Engineer: The target is a pyrophosphorylase from Frankiaceae.

Target sequence: MTLSSDVTVRSTPQAVAAISDLASIVNGPLLTHFDELRSTARTLTDPESWDGRGATEFRTTVWPGYERTLTELHARLDQLRTRLAEIQSEIQSAG

Starting binder sequence: SIELFRRVVEEGRRAARRGVSMRALVEEAGEAFRRARASGDPEETVRAIVVYVALFKVLLEVSTS

Computed backbone of the complex, before any changes:
């Protein structure tokens, strides 16, 4: 007997745990830190706030690459939020 | 830097394979970022941003696999 087909069914322990894990990711302090990082980077890329050789390297080379990475991660997080909503809807509608 | 990012991603992946909670590590990295920002040291803050982004990438990899 396998638990992997456990089930399309409502509210199994595995489904509840998966939903809780997703909710911790999408609704936890991680998103707050993410937004704060973006705000801080806007300051660090402003030469009026931080300038010099290290600052120039950050704003011209380092941050643009990481901003692209953050955009991809944010899109993946939005996909997880959508998936979480679909799972919750499927559980409710099956009941 | 790019080298720091890659190193933290690799170390994060190894830690995840050992069962370390990636959510906990990303939360700690976020707190380290806040401390670095509060210190007023932009280079420390940049390093903390790099670490956070790298670990967040690993967290999403393990959570969506």
């Amino acid at each position: 007997m396998t638990l992997s087909s456990d089930v399309t069914v409502r509210s199994t322990p595995q489904a509840v745990a998966a939903i809780s894990d997703l909710a911790s990711i999408v609704n936890g302090p991680l998103l707050t830190h993410f937004d704060e990082l973006r705000s801080t980077a806007r300051t660090l890329t402003d030469p009026e706030s931080w300038d010099g050789r290290g600052a120039t390297e950050f704003r011209t080379t380092v941050w643009p690459g990481y901003e692209r990475t953050l955009t991809e991660l944010h899109a993946r997080l939005d996909q997880l939020r959508t998936r979480l909503a679909e799972i919750q809807s499927e559980i409710q509608s099956a009941g | 830097s790019i080298e720091l990012f890659r190193r933290v991603v690799e170390e994060g992946r190894r830690a995840a394979r050992r069962g370390v909670s990636m959510r906990a590590l990303v939360e700690e990295a976020g707190e380290a970022f806040r401390r670095a920002r509060a210190s007023g040291d932009p280079e420390e803050t940049v390093r903390a941003i790099v670490v956070y982004v790298a670990l967040f990438k690993v967290l999403l990899e393990v959570s969506t696999s």

Analyst: Every structure and binding outcome discussed here is a computational prediction, not a measurement.

Engineer: The first candidate is P42L/V46I, in the binder's third helix. Pro42 rests on target Trp50, and Val46 on target Trp50 and Phe58. Does this hurt or help binding?

Analyst: It is predicted to hurt, so the starting design remains the incumbent. No reliable bound arrangement emerges. The larger side chains may crowd the target's aromatic rings, though the two changes are not separated here.

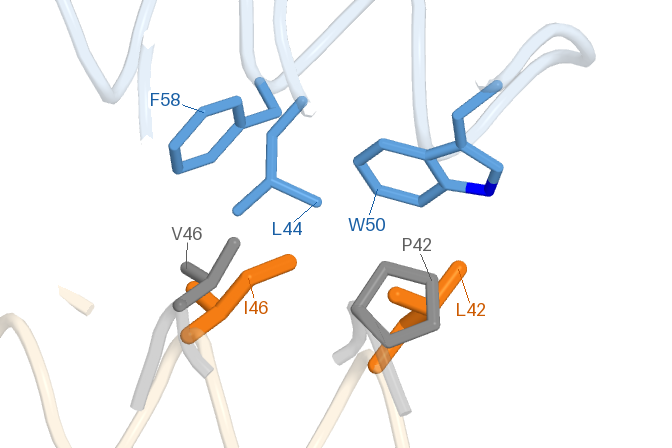
P42L/V46I beside target Leu44, Trp50 and Phe58, with old side chains gray, new ones orange and target residues blue. Throughout, dashed lines are the polar contacts of just the one model drawn; only those that persist from model to model count as bonds in the text.

Engineer: Binder Arg37, in helix 2, forms a salt bridge with target Glu36 and touches Thr40, while binder Ile49, in helix 3, meets target Leu37. Would R37K/I49K bind better or worse than the incumbent?

Analyst: Far worse, by prediction, with no dependable pose. Lysine keeps the charge at position 37, so the likelier culprit is position 49, where a charge would be buried against hydrophobic surface.

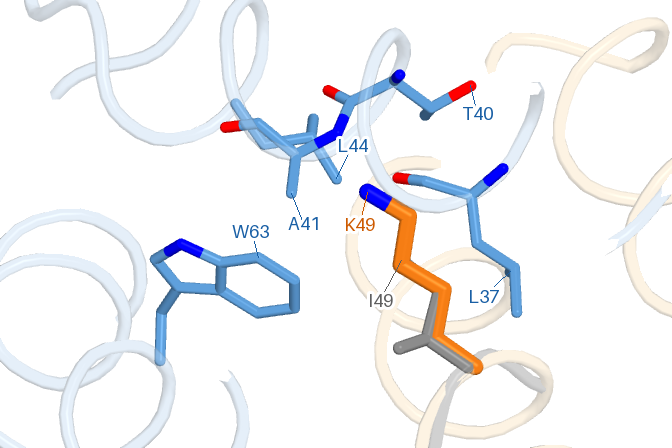
I49K laid onto the earlier design's pose, near target Leu37, Thr40, Leu44 and Trp63.

Engineer: Phe33, in the binder's second helix, lies against target Glu36, Leu37 and Thr40. How does F33L compare with the incumbent?

Analyst: It probably underperforms. The modelled placement is too uncertain to show new contacts, but leucine may cover less of this patch than a broad aromatic ring does.

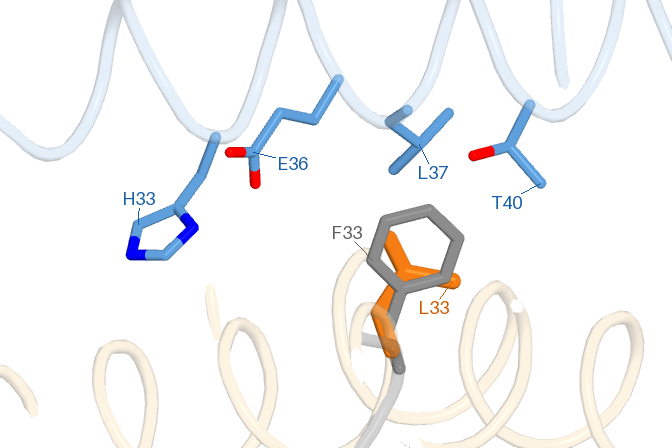
F33L with target His33, Glu36, Leu37 and Thr40.

Engineer: In binder helix 3, Glu43 grazes target Trp50, and Val46 sits against that ring and target Phe58. Does E43D/V46D hurt or help?

Analyst: It hurts predicted binding badly, leaving no trustworthy pose. Of the two changes, aspartate at 46 looks costlier, since its carboxylate would have to shed water to lie against aromatic rings.

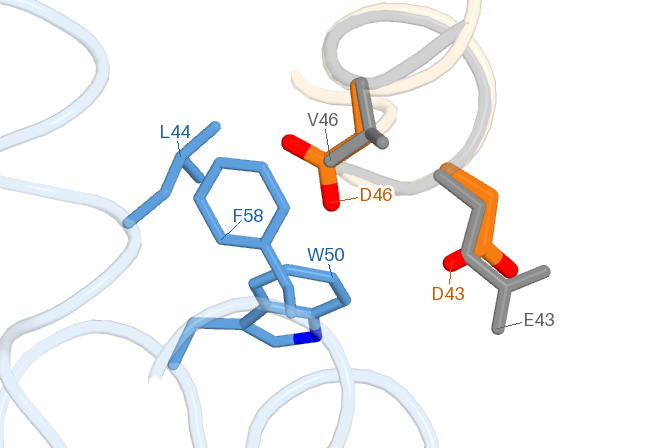
E43D/V46D laid onto the earlier design's pose, near target Leu44, Trp50 and Phe58.

Engineer: Binder Val50, in helix 3, leans on target Tyr66. Would V50T bind better or worse?

Analyst: Far better in the predictions, and it becomes the incumbent. Thr50 keeps the contact with target Tyr66 and adds a hydrogen bond to it. Binder Val53 gains target Thr69, and binder Phe56 gains target His33 and Leu37, although binder Arg37 loses its salt bridge. Threonine is nearly valine's shape, so it probably supplies a polar partner for the tyrosine without spoiling the fit.

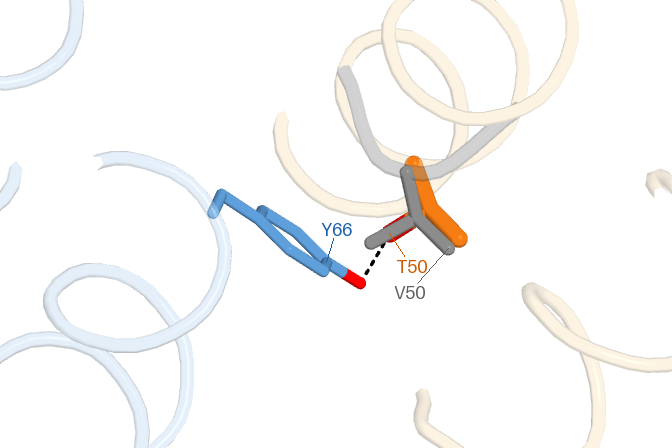
V50T beside target Tyr66.

Engineer: Binder Arg37 now touches and hydrogen-bonds to target Thr40, and binder Pro42 still meets target Trp50. How does R37K/P42I compare?

Analyst: It probably underperforms the incumbent. In the model, Lys37 touches target Thr40 without the hydrogen bond, while Ile42 reaches target Leu44 as well as Trp50. Losing either that bond or the proline could outweigh the added contact.

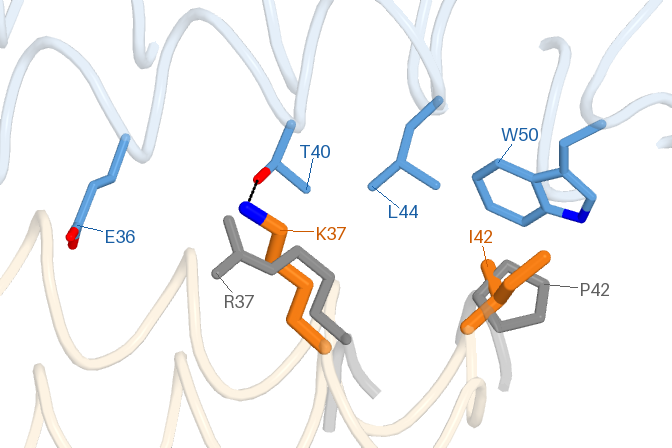
R37K/P42I with target Glu36, Thr40, Leu44 and Trp50.

Engineer: Does V46P, replacing the binder valine against target Trp50 and Phe58, hurt or help?

Analyst: It is predicted to hurt severely, and the binder finds no convincing placement. Proline lacks a backbone amide hydrogen, so inside helix 3 it probably distorts the segment facing those rings.

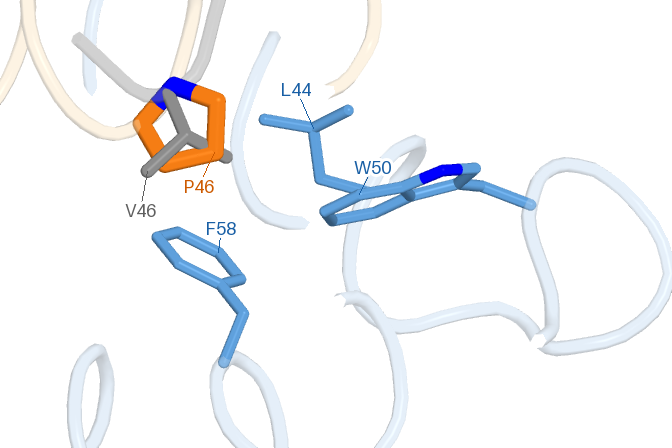
V46P near target Leu44, Trp50 and Phe58.

Engineer: Binder Phe5, in helix 1, contacts target Tyr66, and binder Val46 contacts target Trp50 and Phe58. Would F5N/V46R bind better or worse?

Analyst: Far worse, as computed. Arg46 still reaches both rings, but Asn5 makes no lasting contact. Binder Val53 loses target Thr69 and Leu70, and binder Phe56 loses target Leu37, though binder Leu59 picks up target Leu22. Removing a ring and putting a long, charged residue in a nonpolar spot may together unsettle the central packing.

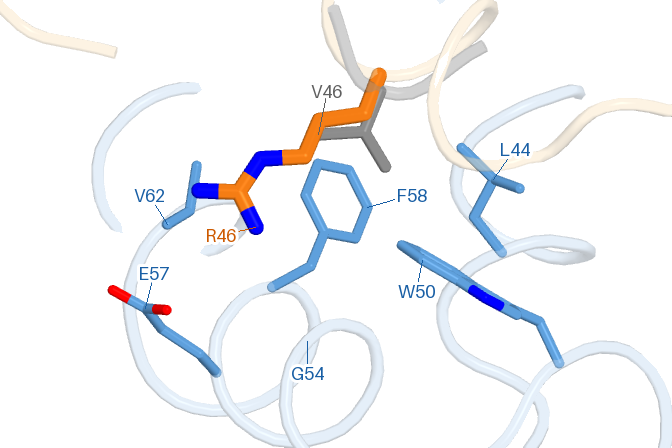
V46R among target Leu44, Trp50, Glu57, Phe58 and Val62.

Engineer: Binder Glu43 only brushes target Trp50. How does E43F compare with the incumbent?

Analyst: It probably matches it, so Glu43 stays. Phe43 does settle against target Trp50 in the model, but contact at this edge of the interface seems to add little.

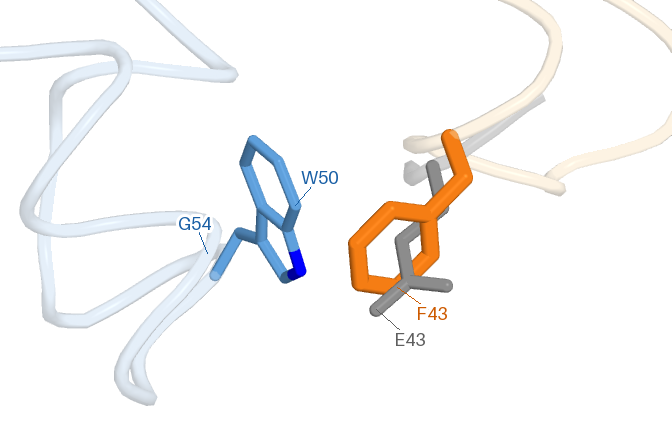
E43F beside target Trp50 and Gly54.

Engineer: Binder Pro42 starts helix 3, against target Trp50. Does P42L alone hurt or help?

Analyst: It hurts predicted binding, even though Leu42 touches both target Leu44 and Trp50. The contacts don't explain that. Proline often suits a helix's first turn, and its rigidity may matter more than reach, which fits every candidate that has replaced it.

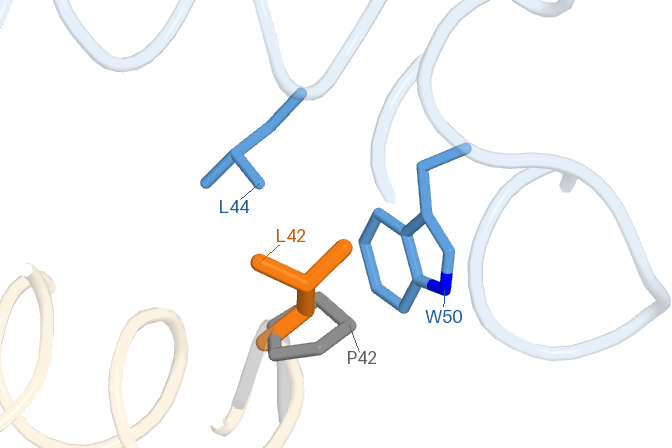
P42L with target Leu44 and Trp50.

Engineer: Binder Arg23, in helix 2, forms a salt bridge with target Asp21. Binder Thr64, at the end of helix 3, rests on target Leu80. Would R23E/T64K bind better or worse?

Analyst: Better, by prediction, and both changes enter the incumbent. Glu23 only skims target Ile25, and Lys64 scarcely meets target Arg76. However, binder Leu60 gains target Glu72 and Arg76, and target Leu70 trades binder Val53 for Phe56. The benefit may come from helix 3 seating differently, and neither change can be credited alone.

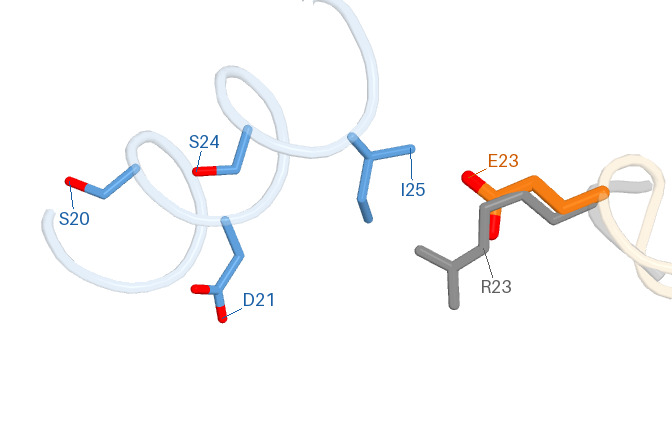
R23E near target Ser20, Asp21, Ser24 and Ile25.

Engineer: With binder Glu23 just skimming target Ile25, how does E23M compare?

Analyst: It probably matches the incumbent, which keeps Glu23. Met23 is modelled against target Asp21 and Ile25, suggesting that extra packing at this position is worth little.

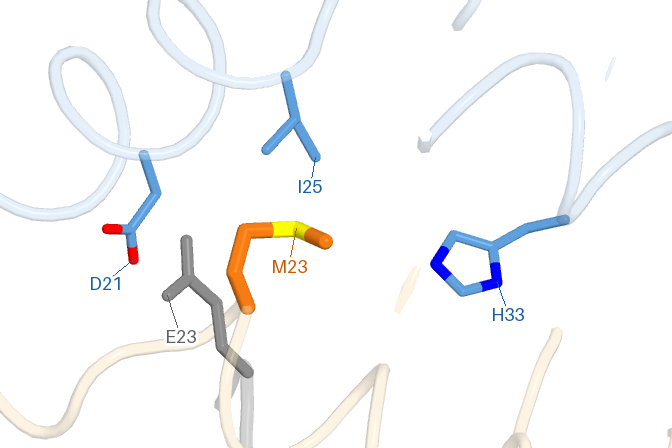
E23M with target Asp21, Ile25 and His33.

Engineer: Binder Arg34, in helix 2, makes a salt bridge with target Glu36. Does R34T hurt or help?

Analyst: It is predicted to hurt. Thr34 holds no steady contact with the target, and binder Phe56 loses target His33. Threonine is short and neutral, so the missing charge pair is the likely cause.

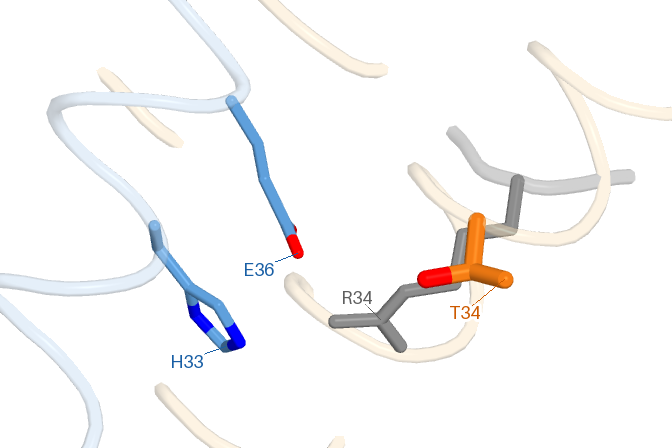
R34T near target His33 and Glu36.

Engineer: In helix 3, binder Val53 lies against target Tyr66 and Thr69, and binder Lys57 grazes that threonine. Would V53L/K57Q bind better or worse?

Analyst: Worse in the predictions, and the binder shifts. Leu53 meets target Leu37 and Tyr66, and Gln57 meets target Leu73. Contacts appear elsewhere, including a salt bridge from binder Arg37 to target Glu36, but binder Phe5 loses target Tyr66, and binder Phe56 trades target His33 and Leu37 for Leu77. Leucine may be too bulky for this central spot, though the glutamine could contribute.

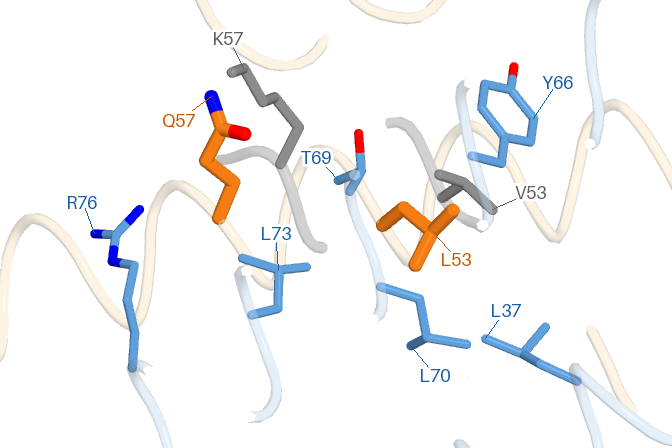
V53L/K57Q among target Leu37, Tyr66, Thr69, Leu70 and Leu73.

Engineer: Near the end of binder helix 3, Ser63 makes a backbone hydrogen bond to target Arg76, which binder Lys64 only brushes. How does S63L/K64T compare?

Analyst: It probably outperforms the incumbent, and takes its place. In the model, Leu63 nestles against target Leu22 and Leu80, while the restored Thr64 touches target Leu80 and hydrogen-bonds to Arg76. Other packing rearranges, with target Leu37 exchanging binder Phe33 and Phe56 for Val53. Covering the target's leucines at this end plausibly helps, though each change's share is unknown.

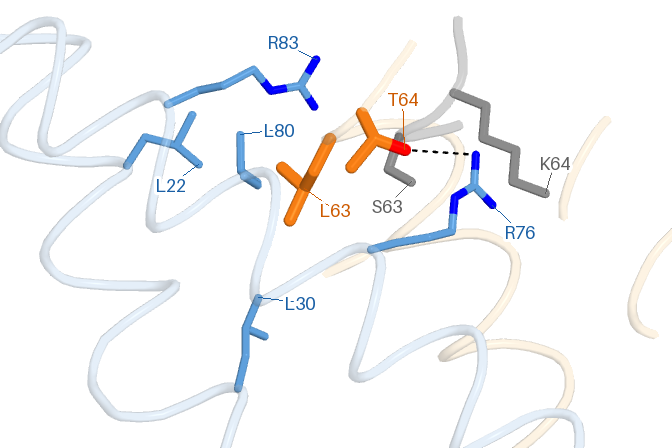
S63L/K64T with target Leu22, Leu30, Arg76 and Leu80.

Engineer: Binder Val26, in helix 2, touches target His33. Binder Phe56, in helix 3, spans target His33, Phe34, Leu70 and Leu73. Does V26E/F56V hurt or help?

Analyst: Neither, as predicted, so the incumbent stands. Val56 keeps only target Phe34, but Glu26 hydrogen-bonds to target His33 and lies against Leu30. Among other shifts, binder Arg37 swaps its hydrogen bond to target Thr40 for a salt bridge with Glu36. The gains may offset the lost ring, so neither change is necessarily neutral alone.

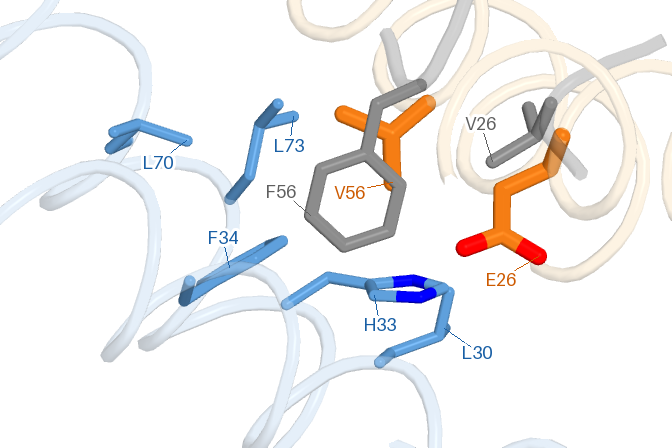
V26E/F56V among target Leu30, His33, Phe34, Leu70 and Leu73.

Engineer: Binder Thr64 hydrogen-bonds to target Arg76 and rests on Leu80. Would T64D bind better or worse?

Analyst: Worse, as computed. Asp64 forms a salt bridge with target Arg76 but gives up Leu80, and binder Phe56 loses target Leu70. A charge pair at the rim, competing with water, probably fails to repay the lost packing.

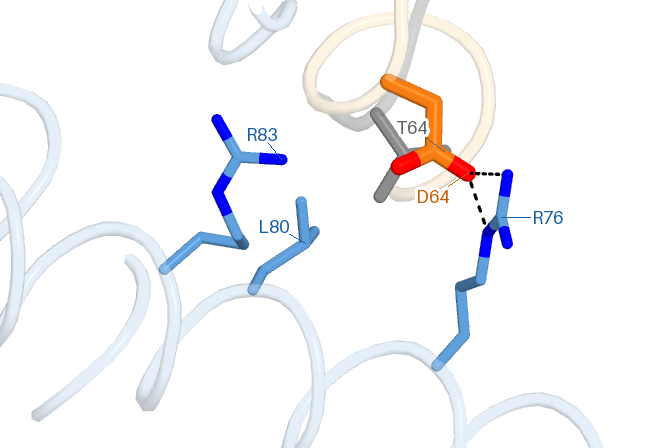
T64D beside target Arg76, Leu80 and Arg83.

Engineer: In helix 3, binder Ile49 contacts target Leu37 and Tyr66. Binder Tyr52 hydrogen-bonds to target His33 and Glu36 and lies against His33 and Leu37. How does I49D/Y52Q compare?

Analyst: It probably underperforms by a wide margin, and no credible complex is predicted. A charge at 49 again faces hydrophobic surface, and glutamine cannot reproduce tyrosine's ring packing. Either could be responsible.

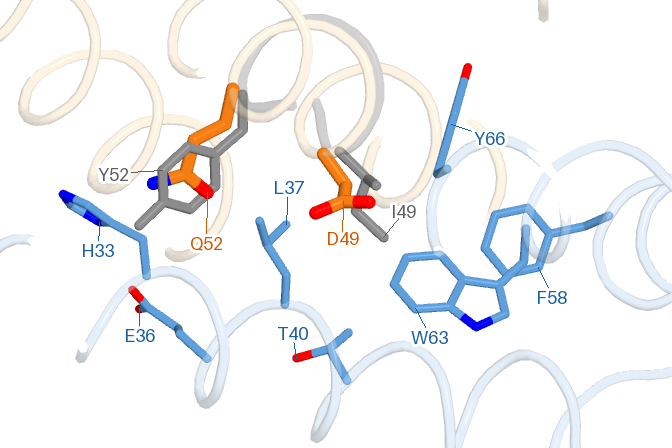
I49D/Y52Q laid onto the earlier design's pose, near target His33, Glu36, Leu37 and Tyr66.

Engineer: Which design is best overall?

Analyst: The one carrying R23E/V50T/S63L, with position 64 back to its original threonine. It is predicted to bind far better than the start, with a confidently modelled interface.

Its sequence: SIELFRRVVEEGRRAARRGVSMEALVEEAGEAFRRARASGDPEETVRAITVYVALFKVLLEVLTS

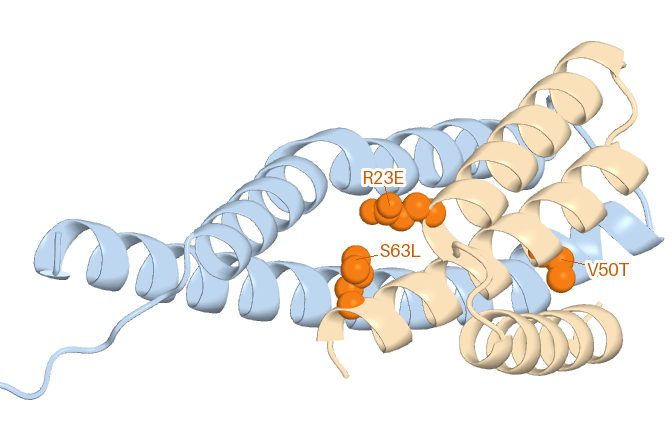
The whole final complex, with the target pale blue, the binder pale orange and side chains that differ from the start as orange spheres.

Engineer: What does this target want from a binder?

Analyst: The predictions favor a largely hydrophobic face on binder helix 3. Val46 meets target Trp50 and Phe58, Ile49 and a compact Val53 cover target Leu37 and Tyr66, and Phe56 and Leu60 meet target Leu73. Binder Leu63 extends that face to target Leu22 and Leu80.

They also favor polar groups that pack as well as hydrogen-bond. The clearest case is binder Thr50 against target Tyr66, and the same pattern appears in binder Tyr52 against target His33 and Glu36, and binder Thr64 between target Arg76 and Leu80. In support, they favor keeping the binder's aromatic Phe33, its Arg34 opposite target Glu36, and its Pro42 at the start of helix 3.

They argue against proline at binder position 46 and, from paired changes only, against charge at 46 or 49 and extra bulk at 53. Added hydrophobic contact at binder positions 23 and 43 brings no predicted gain, so a new contact alone is not a reason to keep a change.